Client: My target is ORF45: MEYRTKDGDVVDDICYRQYGRSDYALQVYELNPGLAEYGPRLPAGLIIQLPEISKPETPELPKISLFD

My starting antibody Fv is: VH: EVQLVESGPALVKPTQTLTLTCSFSGFSLSTSIIDISWIRQPPGKALEWLALIDLSDGSDYITYSSSLKTRLTISKDTSKSQVVLTMTNMDPVDTATYYCARIDHLLSPIAPGFDLWGRGTLVTVSS VL: QPVLTQPPSASGTPGQRVTISCSGSSSNVGGYPVSWYQQVPGTAPKLLIYGSSNRLSGVPDRFSGSKSATSASLAISGLQSEDEADYYCAALGSGGGSGHVFGGGTKLTVL

A model of the two together, with the target as the first chain:
């Protein structure tokens, strides 16, 4: 699914808002080659792809982020 | 054929409002996210970005040049394949060629570039 | 409003390599990909390079782009007379509004 970024967006926070958890950040970077070159804070106006996720499991603790 | 065509008045008097229309054709809005921008160029001078609008159905994403924001309004009518720019309180320094230009986010993923330009329309602001 | 700085002119002879610089700041070139445009006098600009280094389909491979820190560069190898044009860099920038910012342009003369 496509997502239009807001100024100052961080991939972990996008994942948290979209999925209720932030550990899909790696998949976001894999779906969007070159996104990491923007650094931790994204500009407004980018179109990025978010993975389609089915959520059959329990809530999890954050495990991976760009800045761990 | 993929194209953008600018239309509007060639001559505007100082203080009047300029209305420009960008007519687009030859590309689908259902298979890619498309933005349209207005960019101007005074004679013999550099390019200046003015505004951008997302053509996606249901999107209200719009941005303006911070220095000109109070004078600019951009809108779309995708059923007519048109984007409209209005610029209030025109001054002779606003004399320029005005271009509409496209960002196709499928062609340049996460690295926006203006991949298609209209031929431009010259607007002269003079009494 | 942030201004990307380009040399106002550049020149070369056929067959030479020419580079055009685009100097910005961490709020534009340093943080965001750069695009490059060619404008032949009397015509609309055309996209050459996006994502700092990616050539648009149909652009000759003698055009190349690079970025380091807060500066970007367009290189033209094997210079040809038809390369005589104005060249502009652009990037996302302008803080909270996220606008596009163009450089001042470089007039390339082929001697």
């Amino acid at each position: 699914m496509e997502y239009r970024t807001k100024d100052g967006d961080v991939v972990d926070d996008i994942c948290y808002r979209q999925y209720g958890r932030s550990d899909y950040a790696l998949q976001v970077y894999e779906l969007n080659p070159g996104l990491a070159e923007y650094g931790p804070r994204l500009p407004a106006g980018l179109i990025i792809q978010l993975p389609e996720i089915s959520k059959p499991e329990t809530p999890e603790l954050p495990k991976i982020s760009l800045f761990d | 054929e993929v194209q953008l065509v600018e239309s509007g008045p060639a001559l505007v008097k100082p203080t009047q409002t300029l209305t420009l229309t960008c007519s687009f054709s030859g590309f689908s809005l259902s298979t890619s996210i498309i933005d349209i921008s207005w960019i101007r160029q005074p004679p013999g001078k550099a390019l200046e970005w003015l505004a951008l609008i997302d053509l996606s159905d249901g999107s209200d994403y719009i941005t303006y040049s911070s220095s000109l924001k109070t004078r600019l309004t951009i809108s779309k009518d995708t059923s007519k394949s048109q984007v409209v720019l209005t610029m209030t309180n025109m001054d002779p320094v606003d004399t320029a060629t005005y271009y509409c230009a496209r960002i196709d986010h499928l062609l340049s993923p996460i690295a926006p570039g203006f991949d298609l330009w209209g031929r431009g329309t010259l607007v002269t602001v003079s009494s | 409003q942030p201004v990307l700085t380009q040399p106002p002119s550049a020149s070369g002879t056929p067959g030479q390599r020419v580079t055009i610089s685009c100097s910005g700041s961490s709020s534009n070139v340093g943080g965001y990909p750069v695009s490059w445009y060619q404008q032949v006098p009397g015509t609309a600009p055309k996209l050459l390079i996006y994502g700092s280094s990616n050539r648009l389909s149909g652009v000759p491979d003698r055009f190349s782009g690079s970025k380091s820190a807060t500066s970007a560069s367009l290189a033209i190898s094997g210079l040809q007379s038809e390369d005589e044009a104005d060249y502009y860099c652009a990037a996302l920038g302008s803080g909270g509004g996220s606008g596009h910012v163009f450089g001042g342009g470089t007039k390339l003369t082929v001697l």

How does it sit?

Consultant: All structures and binding effects here are predicted, not measured. Numbering is sequential along each chain. HC and LC mark heavy- and light-chain residues; unmarked ones are the target's.

HC Asp35 and HC Asp54 form salt bridges with Arg4, while HC Tyr61 lies against Arg4 and Gly45. HC Ile33 and HC His105 meet Ile47, HC Ile110 sits by Asn32 and Leu35, and HC Pro112 touches Leu46. LC Tyr32 and LC Pro33 cover Tyr38, and LC Leu92 meets Pro43.

Client: LC Gly95, in CDR-L3, grazes Asp7. Say whether mutating it to Arg raises predicted binding.

Consultant: It does, greatly, and this mutant becomes the parent. The arginine still only grazes Asp7, but the LC Gly96 backbone gains a hydrogen bond to it. A better-positioned loop or charge attraction may be responsible.

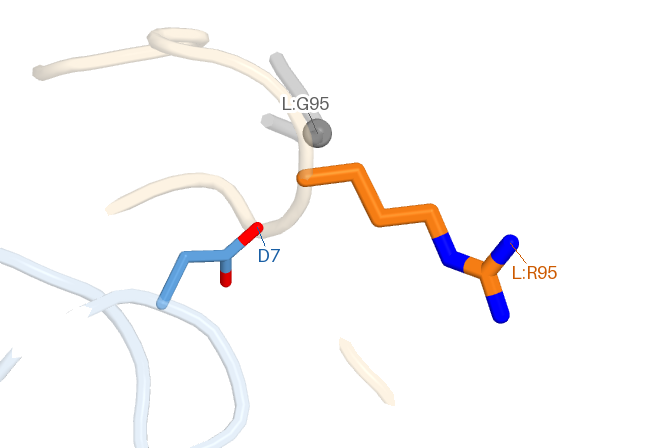
LC Gly95 to Arg beside Asp7, with the old side chain gray, the new orange and target residues blue. Throughout, dashed lines are the polar contacts of just the one model drawn; the text follows the consensus of the predictions, so the two can differ.

Client: HC Ile33 contacts Glu2 and Ile47; LC Leu92 now contacts Leu46. Sort HC Ile33 to Val with LC Leu92 to Met: stronger binder, weaker binder, or no change.

Consultant: No change is predicted, so the parent stays. Valine keeps both contacts and methionine adds Gly45, but the LC Gly96 bond goes and LC Pro33 leaves Glu37. Gains and losses may cancel.

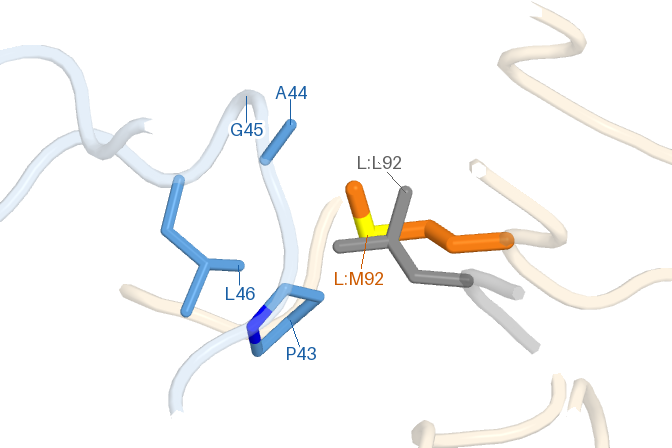
LC Leu92 to Met near Gly45 and Leu46.

Client: HC Ile33 touches Glu2 and Ile47; HC Pro112 now just brushes Tyr38 and Leu46. Does HC Ile33 to Leu with HC Pro112 to Val outperform the parent?

Consultant: No, it is predicted to underperform badly. No reliable binding arrangement emerges, so contacts cannot explain the drop.

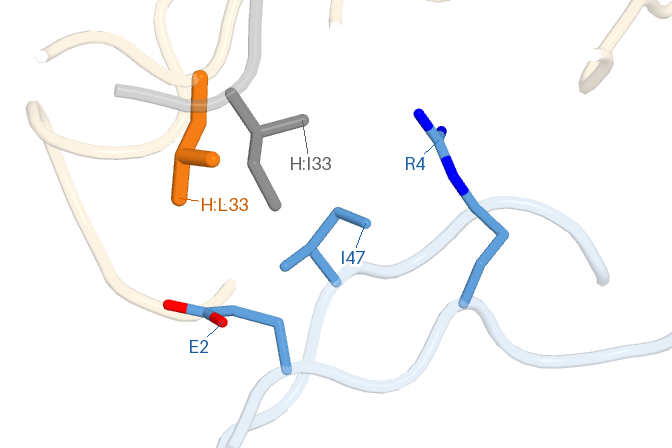
HC Ile33 to Leu, overlaid on the parent's pose, near Glu2, Arg4 and Ile47.

Client: HC Asp35 pairs with Arg4; LC Arg95 grazes Asp7. Say whether HC Asp35 to Ser with LC Arg95 to Asp raises binding.

Consultant: It doesn't; predicted binding falls sharply, and the antibody's placement is uncertain. Removing a salt bridge and putting an acid near Asp7 could both hurt.

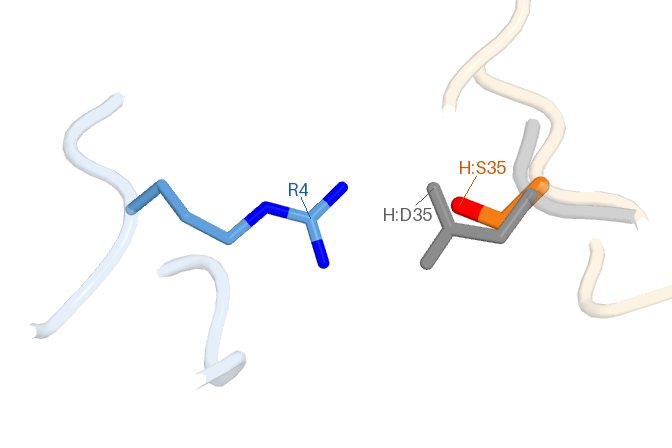
HC Asp35 to Ser, overlaid on the parent's pose, beside Arg4.

Client: HC His105 rests on Ile47, and LC Tyr32 on Tyr38 and Pro43. Is HC His105 to Arg with LC Tyr32 to Phe stronger, weaker or unchanged?

Consultant: Much weaker in the prediction, with no dependable pose. A long, charged arginine may suit hydrophobic Ile47 poorly, though the lost hydroxyl could also matter.

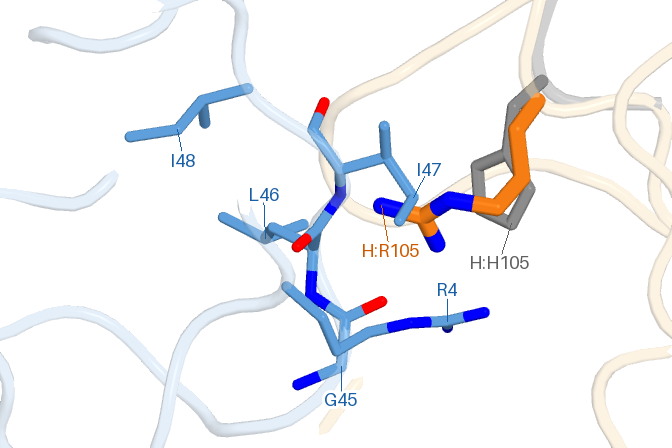
HC His105 to Arg, overlaid on the parent's pose, near Arg4 and Ile47.

Client: In CDR-L1, LC Gly31 skims Glu37, while LC Tyr32 covers Tyr38 and Pro43. Does LC Gly31 to Leu with LC Tyr32 to Phe outperform the parent?

Consultant: No, its computed binding is far worse. Leucine reaches Tyr38, phenylalanine keeps both partners, and LC Arg95 gains Arg41 and Pro43. However, contacts with Glu37, Leu46 and Ile48 disappear, suggesting that added bulk shifts the fit.

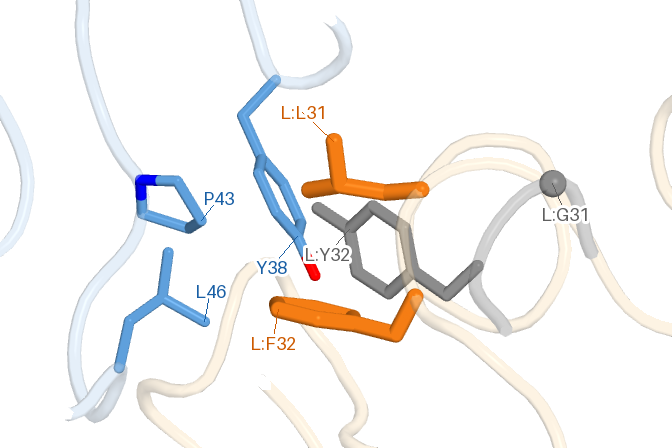
LC Gly31 to Leu and LC Tyr32 to Phe near Tyr38, Pro43 and Leu46, with the parent overlaid on the new pose.

Client: LC Leu92 lies against Leu46; LC Ser94 brushes Asp7. Say whether LC Leu92 to Asn with LC Ser94 to Thr raises binding.

Consultant: It doesn't; it lowers predicted binding. Asparagine hardly reaches Leu46, and threonine makes only glancing contacts. HC Pro109 gains a backbone hydrogen bond with Ile47, but HC Ile110 loses Asn32 and Ile48. Poorer hydrophobic packing is a plausible cause.

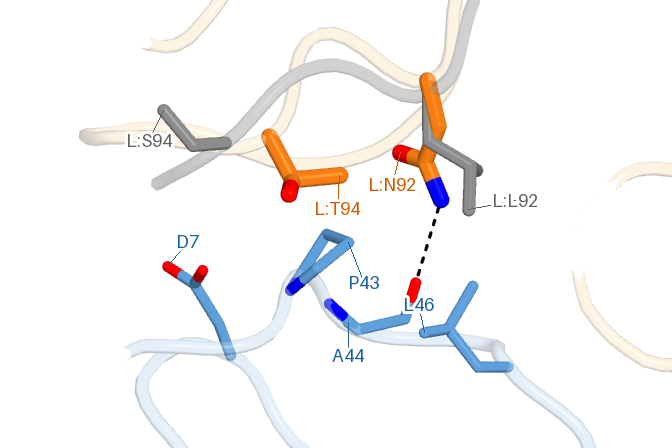
LC Leu92 to Asn and LC Ser94 to Thr near Asp7, Pro43, Ala44 and Leu46.

Client: HC Asp54 pairs with Arg4; LC Leu92 touches Leu46. Sort HC Asp54 to Glu with LC Leu92 to Trp: stronger, weaker or no change.

Consultant: A far weaker predicted binder. The salt bridge survives and tryptophan covers Gly45 and Leu46, but HC Ile110 loses Asn32 and LC Pro33 loses Glu37. Either larger side chain might displace neighboring loops.

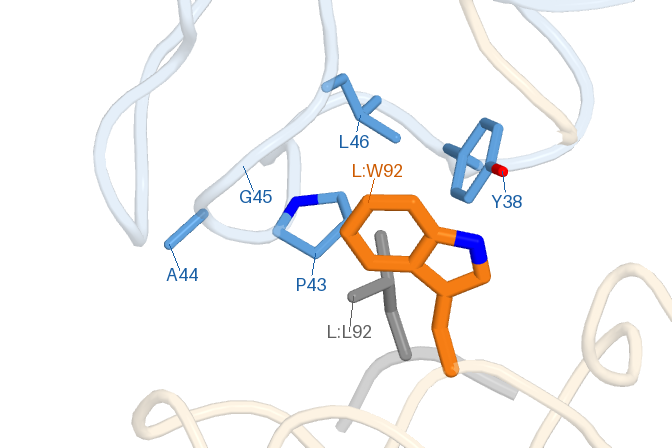
LC Leu92 to Trp near Tyr38, Gly45 and Leu46.

Client: HC Ile33 and HC His105 share Ile47, and the former also meets Glu2. Does HC Ile33 to Thr with HC His105 to Pro outperform the parent?

Consultant: No, it is expected to underperform severely. Both still touch Ile47 and threonine hydrogen-bonds to Glu2, while LC Pro33 loses Glu37. Proline may distort CDR-H3 or lack something histidine supplies.

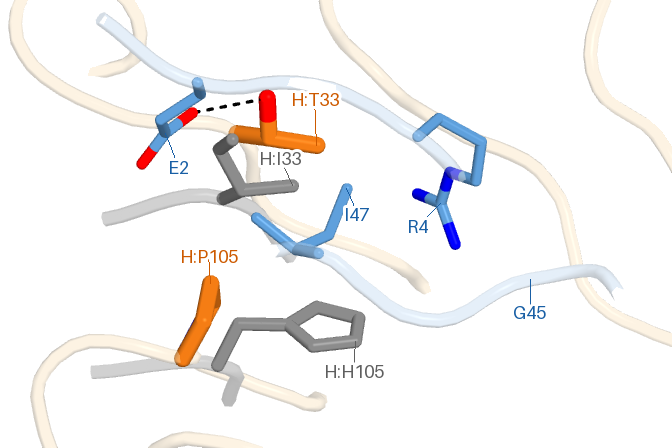
HC Ile33 to Thr and HC His105 to Pro near Glu2 and Ile47.

Client: HC Tyr61 lies along Arg4 and hydrogen-bonds to the Gly45 backbone; LC Ser94 grazes Asp7. Say whether HC Tyr61 to Asn with LC Ser94 to Leu raises binding.

Consultant: It doesn't; modelled binding drops steeply, leaving no trustworthy pose. Losing the ring against Arg4 could explain it, but the leucine may contribute.

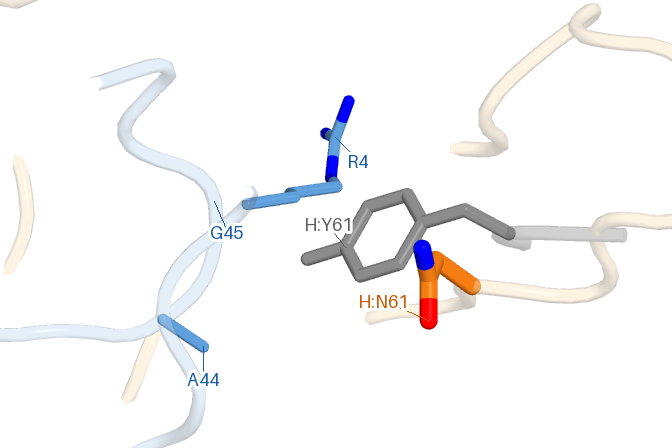
HC Tyr61 to Asn near Arg4, Ala44 and Gly45.

Client: HC Asp35 bridges to Arg4; HC Ala111 skims Tyr38. Is HC Asp35 to Ser with HC Ala111 to Leu stronger, weaker or unchanged?

Consultant: Much weaker by prediction, with no settled placement. Both mutants lacking this aspartate fare badly, which implicates its salt bridge, though neither isolates it.

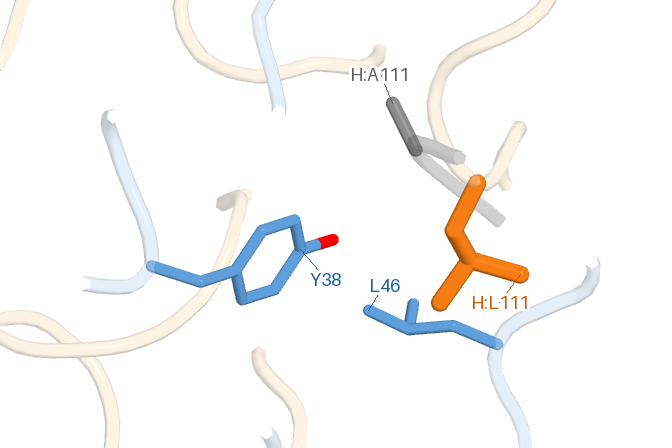
HC Ala111 to Leu, overlaid on the parent's pose, near Tyr38 and Leu46.

Client: HC Ile110 contacts Asn32, Leu35 and Ile48, and its backbone hydrogen-bonds to Tyr38; LC Val29 has no lasting target contact. Does HC Ile110 to Val with LC Val29 to Ser outperform the parent?

Consultant: Yes, it is predicted to outperform, and both mutations enter the parent. Valine keeps the hydrogen bond and trades Ile48 for packing against Tyr38; serine makes no stable contact. The smaller hydrophobe may fit better, or serine may help indirectly.

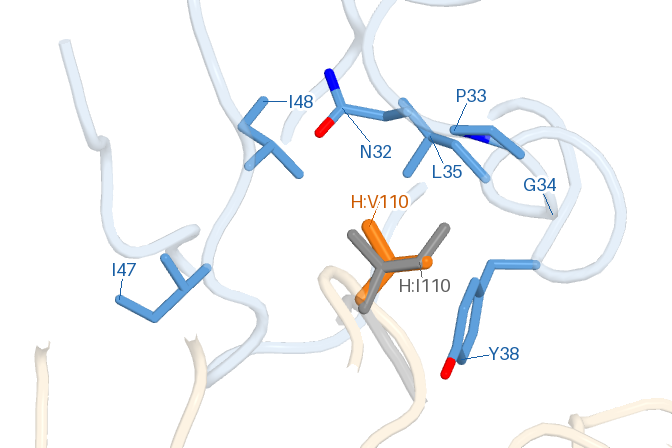
HC Ile110 to Val near Asn32, Leu35, Tyr38 and Ile48.

Client: In this parent, neither HC Leu107 nor HC Pro112 consistently touches the target. Say whether HC Leu107 to Ile with HC Pro112 to Ser raises binding.

Consultant: It does in the prediction, making this the parent. Neither new residue engages the target, although HC Asp54 gains packing against Arg4. Contacts explain little here; CDR-H3 may settle differently.

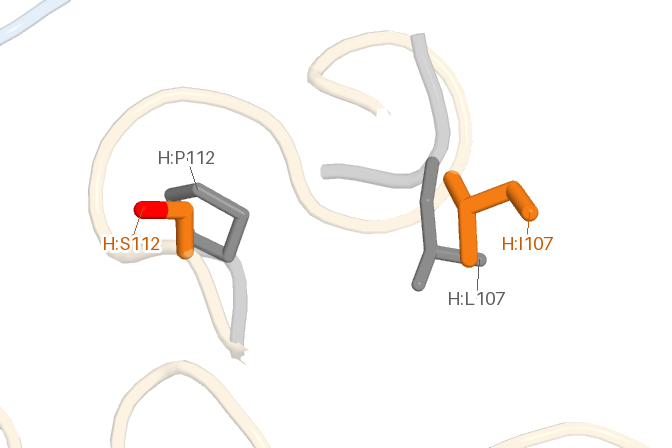
HC Leu107 to Ile and HC Pro112 to Ser, with no target residue close enough to draw.

Client: HC Asp54 both pairs with and presses against Arg4; LC Leu92 meets Leu46. Sort HC Asp54 to Glu with LC Leu92 to Tyr: stronger, weaker or no change.

Consultant: A weaker predicted binder. Glutamate keeps the salt bridge but loses the packing. Tyrosine covers Ala44 through Leu46 and hydrogen-bonds to the Ala44 backbone. Again, extra length at either position may spoil the fit.

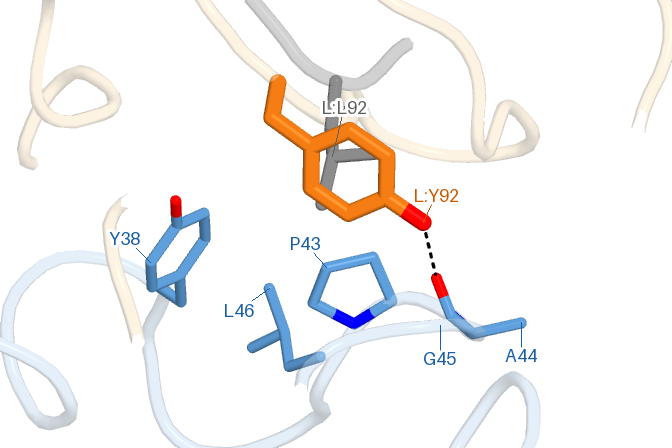
LC Leu92 to Tyr near Ala44, Gly45 and Leu46.

Client: HC His105 rests on Ile47. Does HC His105 to Leu outperform the parent?

Consultant: No, its predicted binding is far lower. Leucine still meets Ile47, HC Val110 gains Gly34, and LC Lys67 forms a salt bridge with Glu37, but HC Asp54 loses its Arg4 packing. Histidine's flat shape or polarity probably supplies something hydrophobic contact alone cannot.

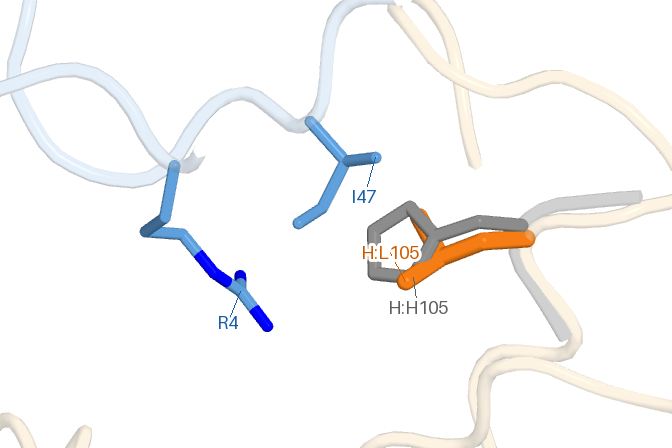
HC His105 to Leu near Arg4 and Ile47.

Client: Which design comes out best?

Consultant: The one carrying LC Gly95 to Arg, LC Val29 to Ser, HC Ile110 to Val, HC Leu107 to Ile and HC Pro112 to Ser. It has a confidently modelled interface and far better predicted binding than the start: VH: EVQLVESGPALVKPTQTLTLTCSFSGFSLSTSIIDISWIRQPPGKALEWLALIDLSDGSDYITYSSSLKTRLTISKDTSKSQVVLTMTNMDPVDTATYYCARIDHLISPVASGFDLWGRGTLVTVSS VL: QPVLTQPPSASGTPGQRVTISCSGSSSNSGGYPVSWYQQVPGTAPKLLIYGSSNRLSGVPDRFSGSKSATSASLAISGLQSEDEADYYCAALGSRGGSGHVFGGGTKLTVL

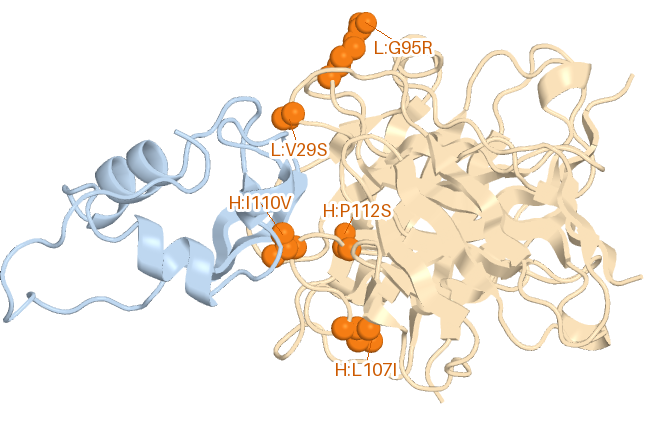
The final complex, with the target pale blue, the binder pale orange and side chains differing from the start as orange spheres.

Client: What does this target want from a binder?

Consultant: The predictions favor surrounding Arg4 with short acids, HC Asp35 and HC Asp54, and aromatic HC Tyr61. They favor HC Ile33 and HC His105 against Ile47, and a medium hydrophobe, LC Leu92, against Leu46. Tyr38 suits compact HC Val110, HC Ala111 and LC Pro33 beside the LC Tyr32 ring, and LC Arg95 is preferred near Asp7.

Only LC Arg95 and HC His105 are supported by single mutations; the rest is inferred from pairs and contacts. With that caution, the predictions argue against replacing the histidine, removing or lengthening the acids, or crowding Tyr38 and Leu46, even when doing so adds contacts.